# Interface variants of a minibinder against a Chloroflexota RidA family protein

Target, a RidA family protein from Chloroflexota (possibly one domain of it): MSEIKRINPEKLAQPPGDRYAHVVQYGNLIWISGQTSRDTEGKVIGRGDTLAQARQVNKNLQTAIEAAGGDMDNIVKVTIFLTPEADIEAARQAQNEYRAKFAAPASSMVIVQALANPEYLIEVEAFAVIN

Starting minibinder, 93 residues: EIPDSDLSPAERAVRRQARGEADLERFLAAARAGDPNSEFANPIIVVLPPDEDKNGNPFRDLVIYDPNGDSLFAVELTEAELAEFEREYEAAQ

This is the structural model for those sequences.
Amino acid sequence: MSEIKRINPEKLAQPPGDRYAHVVQYGNLIWISGQTSRDTEGKVIGRGDTLAQARQVNKNLQTAIEAAGGDMDNIVKVTIFLTPEADIEAARQAQNEYRAKFAAPASSMVIVQALANPEYLIEVEAFAVIN
Amino acid sequence: EIPDSDLSPAERAVRRQARGEADLERFLAAARAGDPNSEFANPIIVVLPPDEDKNGNPFRDLVIYDPNGDSLFAVELTEAELAEFEREYEAAQ
């Protein structure tokens, strides 16, 4: 069982300064670092546009869980961080778009004072279980 | 029926797409019939930005919501299939 694996998928932007891993796996348990709207090259997609950012975040979560051998149905918990500038209804729309395809995870949505980069309106971390 | 939790990710994706394709067929049939009491009456129709599957094949997600904003189904379409959907749905209006 149980070696801890750390995975940085090539389709996700490299963590700044290698300070974290996108995916940490212990057996069938998967932790996914907070995803922002950065594309593969590290560019923020959807500046000022919560829906565009939320959609990119969902794609990044999908890339992360797929690198661990799962899919979005394996995500059992998300925590959604929004800034006060974010459009909360747009974030809810992005959740509904994914619920049309995938099982709903346990979820918290909270408004925080700021995220690490002021361009980020939304960040989502996740926990997954692979059967 | 085998539960989704017993399927591989690839098998779940196939089942999910088959369900979405069946729902799209039902949706278009309801639009042609014009039944105001259909579960598909007064839909909110959303097409997501272009995307690629894990093999690099392009697709668009078509997502159908009821008037309250609750999702009814989603289905992956090629650009050609999306164009055909748009023509068929417009013709049914």
């Amino acid at each position: 069982m149980s070696e801890i694996k750390r995975i940085n998928p090539e389709k996700l932007a490299q963590p700044p300064g290698d300070r974290y891993a996108h995916v940490v796996q212990y057996g069938n348990l998967i932790w996914i670092s907070g995803q922002t709207s950065r594309d593969t090259e590290g560019k923020v997609i959807g500046r000022g546009d919560t829906l565009a950012q939320a959609r990119q975040v969902n794609k990044n979560l999908q890339t992360a869980i797929e690198a661990a051998g799962g899919d979005m149905d394996n995500i059992v918990k998300v925590t959604i961080f929004l800034t006060p500038e974010a459009d909360i209804e747009a974030a809810r729309q992005a959740q509904n778009e994914y619920r049309a395809k995938f099982a709903a995870p346990a979820s918290s949505m909270v408004i925080v004072q700021a995220l690490a980069n002021p361009e980020y309106l939304i960040e989502v971390e996740a926990f997954a279980v692979i059967n | 029926e085998i539960p989704d939790s017993d399927l591989s990710p690839a098998e779940r994706a196939v089942r999910r797409q088959a369900r979405g394709e069946a729902d799209l067929e039902r949706f278009l049939a309801a639009a042609r019939a014009g039944d105001p009491n259909s579960e598909f009456a007064n839909p909110i129709i959303v097409v997501l930005p272009p995307d690629e599957d894990k093999n690099g094949n392009p697709f668009r997600d078509l997502v159908i919501y009821d008037p309250n904003g609750d999702s009814l189904f989603a289905v992956e379409l090629t650009e050609a299939e999306l164009a055909e959907f748009e023509r068929e749905y417009e013709a049914a209006q």

The site was largely helical. It included target R55 and K59, an acidic patch around D71 and D73, and a stretch from N96 to F102. The binder faced it with its first helix, several strands and neighbouring loops. All structures and effects on binding were computed predictions, not measurements. Each step introduced one or more swaps into the best binder so far, called the template, and was compared with it.

## The first helix and the interface loops

Step 1 swapped P to R at position 50. With this swap in place, predicted binding stayed about level. Neither proline nor arginine made a lasting target contact from this binder loop, which probably explains why the added charge mattered little. The starting design remained the template.

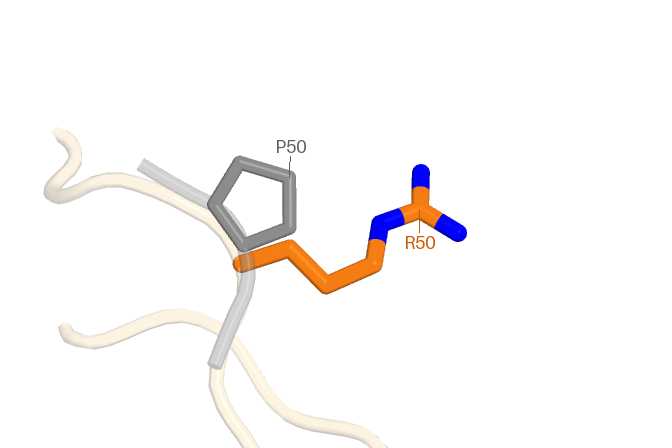
P to R at binder position 50, with the old side chain gray and the new one orange; target residues, blue in other close-ups, are too distant to be drawn. Dashes in these pictures mark polar contacts in a single prediction; a bond that most other predictions lack is treated as absent in the text.

Step 2 combined R to E at position 16, P to I at position 49 and S to R at position 71. The prediction was that binding went sharply down, and the swaps were dropped. In the template, binder R16 formed a salt bridge with target D73 and lay against K101 and F102, while binder P49 and S71 met target R55 and A100, respectively. The variant could not be placed reliably. Glutamate beside an acidic patch was a plausible cause, although it was not tested alone.

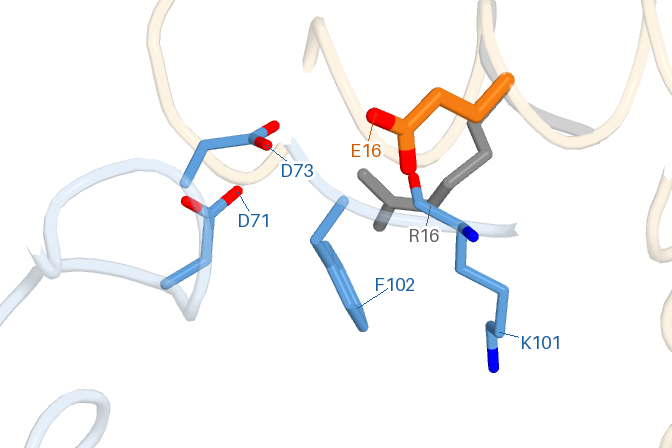
R to E at binder position 16, overlaid on the template pose beside target D71, D73, K101 and F102.

Step 3 swapped R to K at position 12 and R to H at position 16. What this produced was weaker predicted binding, so the template stood. Binder R12 had formed salt bridges with target D71 and D73 and a hydrogen bond to N74, and the variant had no dependable pose. Lysine keeps the charge but lacks arginine's broad hydrogen-bonding group, while histidine is shorter and mostly neutral, so either may have suited the acidic patch less well.

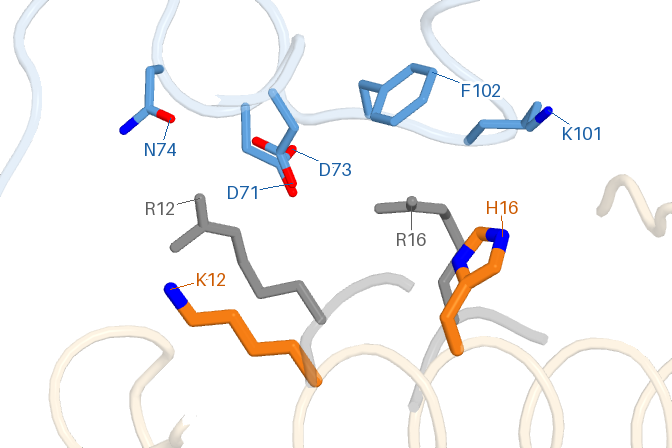
R to K at binder position 12 and R to H at position 16, on the template pose with target D71, D73, N74, K101 and F102.

Step 4 swapped D to G at position 70 and S to P at position 71. With both in place, predicted binding rose, and the variant became the template. Binder S71 had rested on target A100, whereas proline also reached N96 and R99. Binder A74 gained a backbone-to-backbone hydrogen bond with target A100. Binder position 70 had no stable contact before or after, but glycine may have helped the loop accommodate the rigid proline, so the gain belonged to the pair.

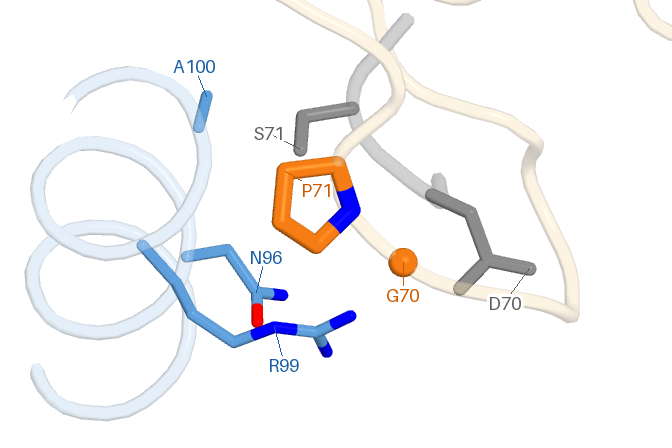
D to G at binder position 70 and S to P at position 71, with target N96, R99 and A100.

Step 5 combined S to Y at position 5, L to R at position 48 and D to S at position 61. The computed call was a steep fall in binding, and none was kept. Binder S5 had only grazed target N131, but binder L48 had packed against target E97, and binder D61 had formed a salt bridge with target K101. No reliable complex emerged. Losing that charge pair or disturbing the leucine's packing could each have contributed.

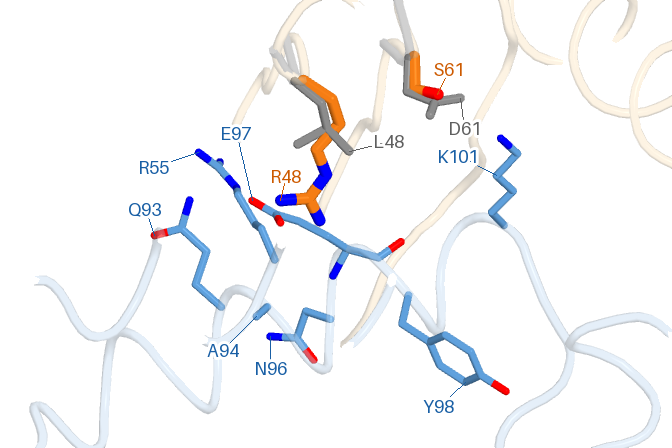
L to R at binder position 48 and D to S at position 61, on the template pose with target residues including R55, E97 and K101.

Step 6 swapped P to S at position 71 and E to P at position 76. The result was weaker modelled binding, and the template was retained. The variant's placement was uncertain. It lacked both the proline that had fitted against target N96, R99 and A100 and the glutamate that had paired with target K101. Proline, having no backbone NH, may also have disturbed the binder's fourth strand at position 76.

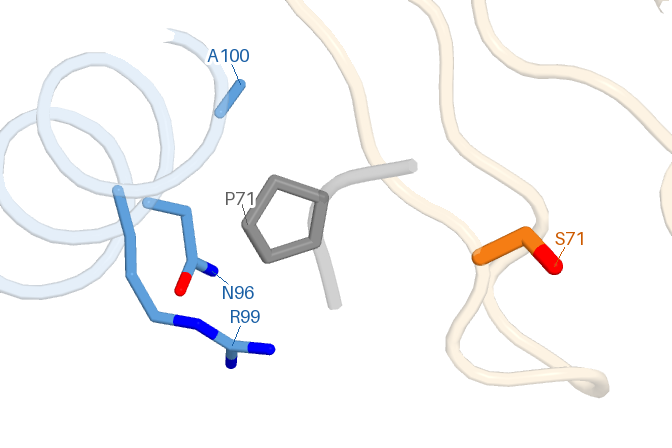
P to S at binder position 71, overlaid on the template pose with target N96, R99 and A100.

Step 7 swapped P to L at position 9. With leucine in place, predicted binding was essentially unchanged. Both side chains sat in the binder's first helix against target G70 and D71, suggesting that either nonpolar shape could serve there. The template kept its proline.

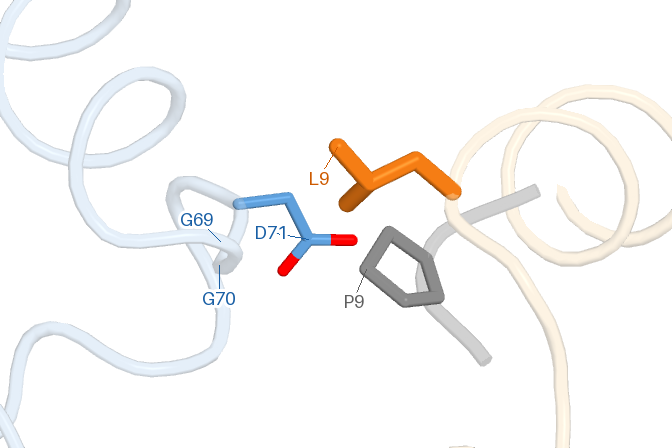
P to L at binder position 9, with target G69, G70 and D71.

## The strands and the rim of the site

Step 8 swapped F to W at position 73. Binding was predicted to be far down, and the swap was discarded. Binder F73, in the fourth strand, had only brushed target A100, and the variant gave no trustworthy pose. So slight a contact did not explain the loss; the larger ring may have fitted poorly within the binder itself.

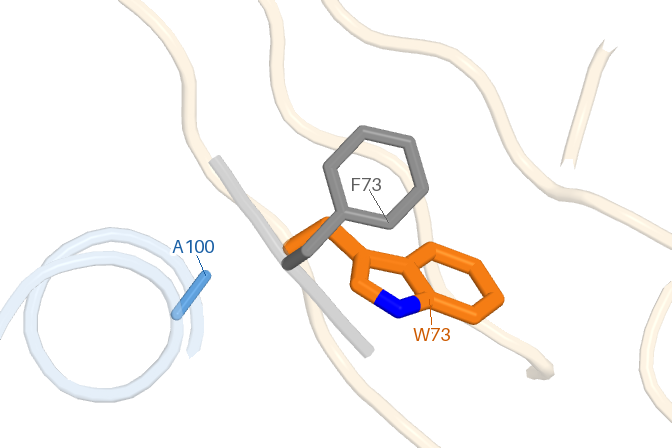
F to W at binder position 73, overlaid on the template pose beside target A100.

Step 9 combined V to Q at position 46, L to E at position 48 and A to R at position 74. What these produced was much weaker predicted binding, leaving the template unchanged. Binder V46 had lightly touched target R55, Q93 and E97, and binder L48 had rested on E97. Binder A74 had sat against target A100 and K101, hydrogen-bonded to the A100 backbone. The variant lacked a reliable pose, but crowding at position 74 and repulsion between the new glutamate and target E97 were both plausible.

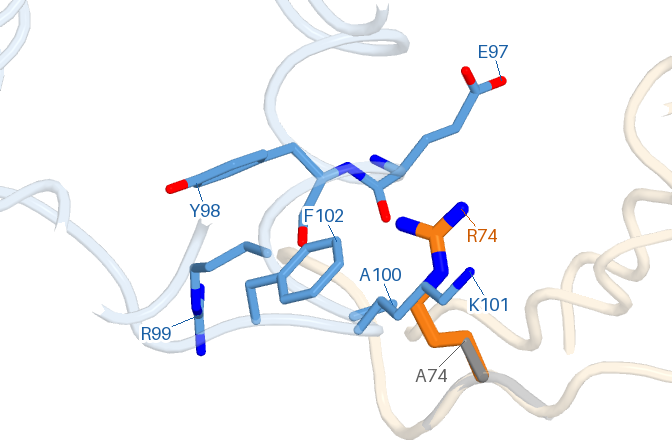
A to R at binder position 74, on the template pose with target E97 through F102.

Step 10 swapped S to T at position 5 and F to V at position 73. With this pair in place, predicted binding rose, and both entered the template. Binder T5 made a hydrogen bond involving backbone with target N131, which serine had scarcely reached. Valine, like phenylalanine, only skimmed target A100. Elsewhere, binder V63 gained packing against target E97 and A100, while binder A74 lost its backbone hydrogen bond. The strands may have shifted slightly, but neither swap could be credited alone.

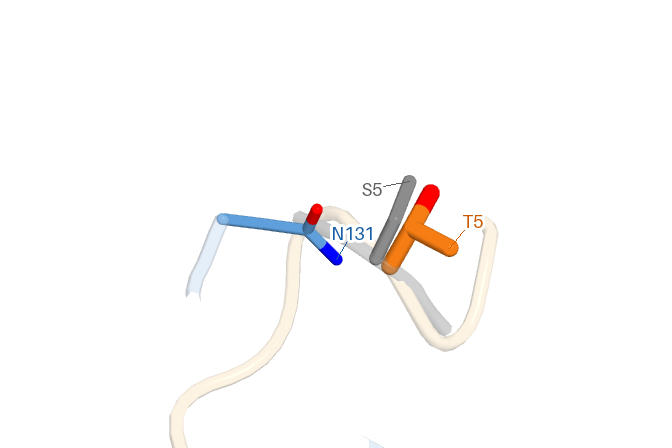
S to T at binder position 5, with target N131.

Step 11 combined K to R at position 54, I to M at position 64 and E to L at position 76. The computed call was that binding dropped greatly, and the set was rejected. Binder K54 and I64 had made only glancing contact with target E66 and A100, respectively, whereas binder E76 had formed a salt bridge with target K101. Leucine cannot make that pairing, which offered a possible explanation, although the variant's contacts could not be established.

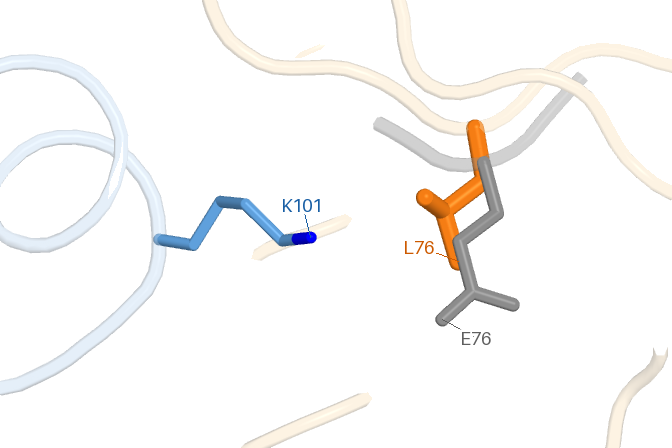
E to L at binder position 76, with target K101.

Step 12 combined T to S at position 5, S to T at position 8 and Y to L at position 65. Together they produced tighter predicted binding and a new template. Leucine in the third strand kept tyrosine's packing against target N96, suggesting that an aromatic ring was unnecessary. Binder position 5 gave up its hydrogen bond to target N131, and position 8 still made no persistent contact. Binder L48 gained packing against target R55, while binder V63 lost its packing with target E97 and A100. These mixed changes did not clearly explain the gain.

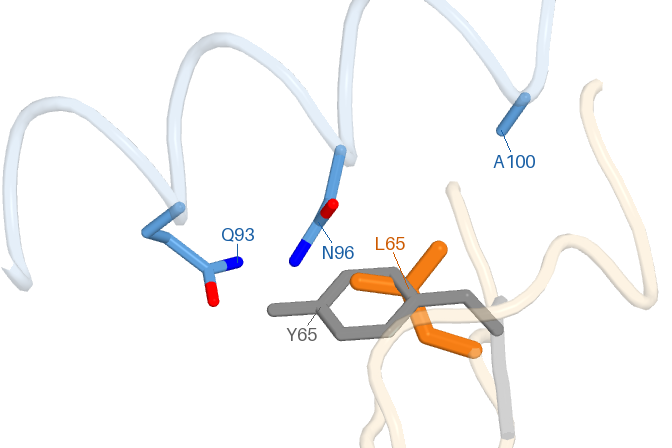
Y to L at binder position 65, with target Q93, N96 and A100.

## The first helix and the fourth strand

Step 13 swapped R to E at position 12 and V to M at position 73. With these in place, predicted binding fell steeply, and neither was retained. Binder R12 had paired with target D71 and hydrogen-bonded to N74, while binder V73 had hardly touched target A100. No convincing pose remained. Charge repulsion at the acidic patch seemed likely, though methionine could also have contributed.

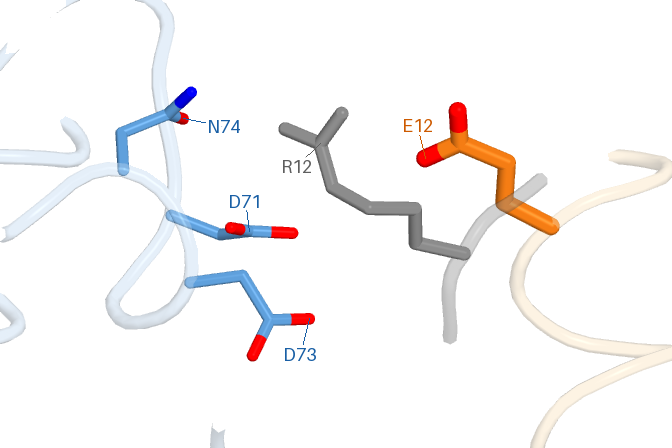
R to E at binder position 12, on the template pose with target D71, D73 and N74.

Step 14 swapped R to E at position 16 and K to A at position 54. The prediction put binding far down, so the template stood. Binder K54 had been marginal to target E66, whereas binder R16 had bridged to target D73 and leaned on K101 and F102. The variant could not be positioned with confidence. As in step 2, charge reversal at position 16 was the likelier cause, but it was not isolated.

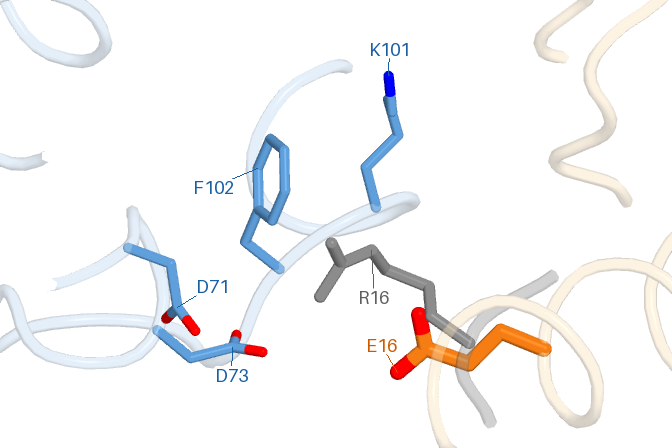
R to E at binder position 16, with target D71, D73, K101 and F102.

Step 15 swapped V to F at position 73. What this produced was tighter predicted binding, and it was carried forward. The side chain still only grazed target A100. However, binder V63 gained packing against target E97, and target N96 gained a backbone hydrogen bond with binder G69 and packing from binder P71. Phenylalanine therefore seemed to act indirectly, perhaps by settling the strands and adjoining loop. Its advantage here cautioned against crediting valine for step 10.

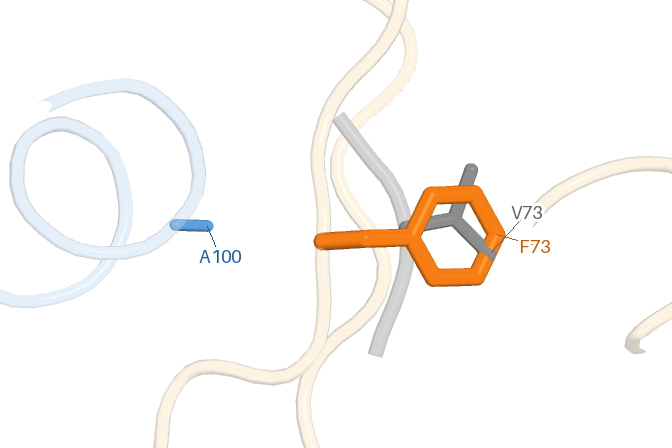
V to F at binder position 73, with target A100.

Step 16 combined A to E at position 29, P to I at position 43 and E to A at position 76. With these in place, predicted binding fell far, and the template was kept. Binder positions 29 and 43 had no sustained target contact in either form. Alanine at position 76 lost the salt bridge and packing with target K101. Binder V63 also lost its packing with target E97, and binder A74 lost the backbone bond to target A100, which this template had regained. New contacts from binder R16 to target D71 and binder P49 to target R55 evidently did not compensate. Effects of the other swaps on the fold could not be excluded.

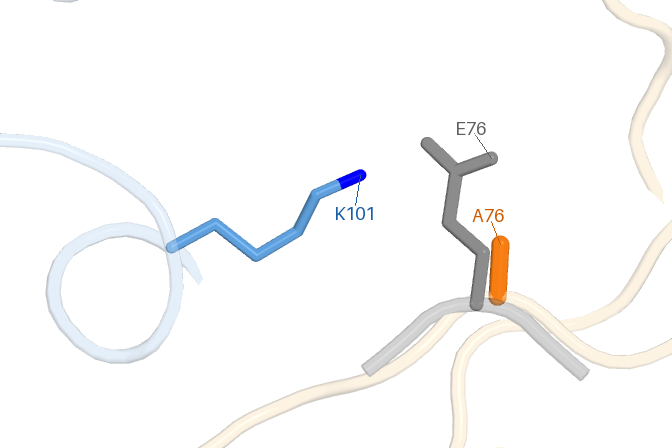
E to A at binder position 76, with target K101.

## The interface as a whole

The best design came from step 15 and was predicted to bind far better than the start. Its net swaps were S to T at position 8, Y to L at position 65, D to G at position 70 and S to P at position 71.

Final sequence: EIPDSDLTPAERAVRRQARGEADLERFLAAARAGDPNSEFANPIIVVLPPDEDKNGNPFRDLVILDPNGGPLFAVELTEAELAEFEREYEAAQ

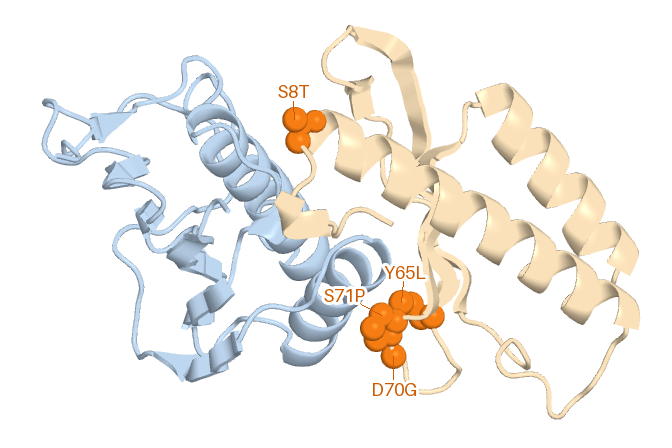
The final complex, with the target pale blue, the binder pale orange and side chains that differ from the start as orange spheres.

The predictions favored complementary charges: arginines at binder positions 12 and 16 facing target D71, D73 and N74, and acidic side chains at binder positions 61 and 76 around target K101. Binder D51 also paired with target K59 but was never varied.

Along target N96 to A100, they favored compact nonpolar side chains. Binder V46, L48 and V63 met target E97, binder L65 met target N96, and binder P71, preceded by glycine, covered target N96, R99 and A100. The small binder A74 lay close enough for a backbone hydrogen bond to target A100. At binder position 73, phenylalanine did better than valine or tryptophan in single swaps, while position 9 accepted proline or leucine.

The predictions disfavored tryptophan at position 73 and variants that replaced the helix arginines, removed the acids facing target K101, or put charged side chains at positions 48 and 74. Apart from the tryptophan, these came from combined swaps, so the individual causes remained inferences.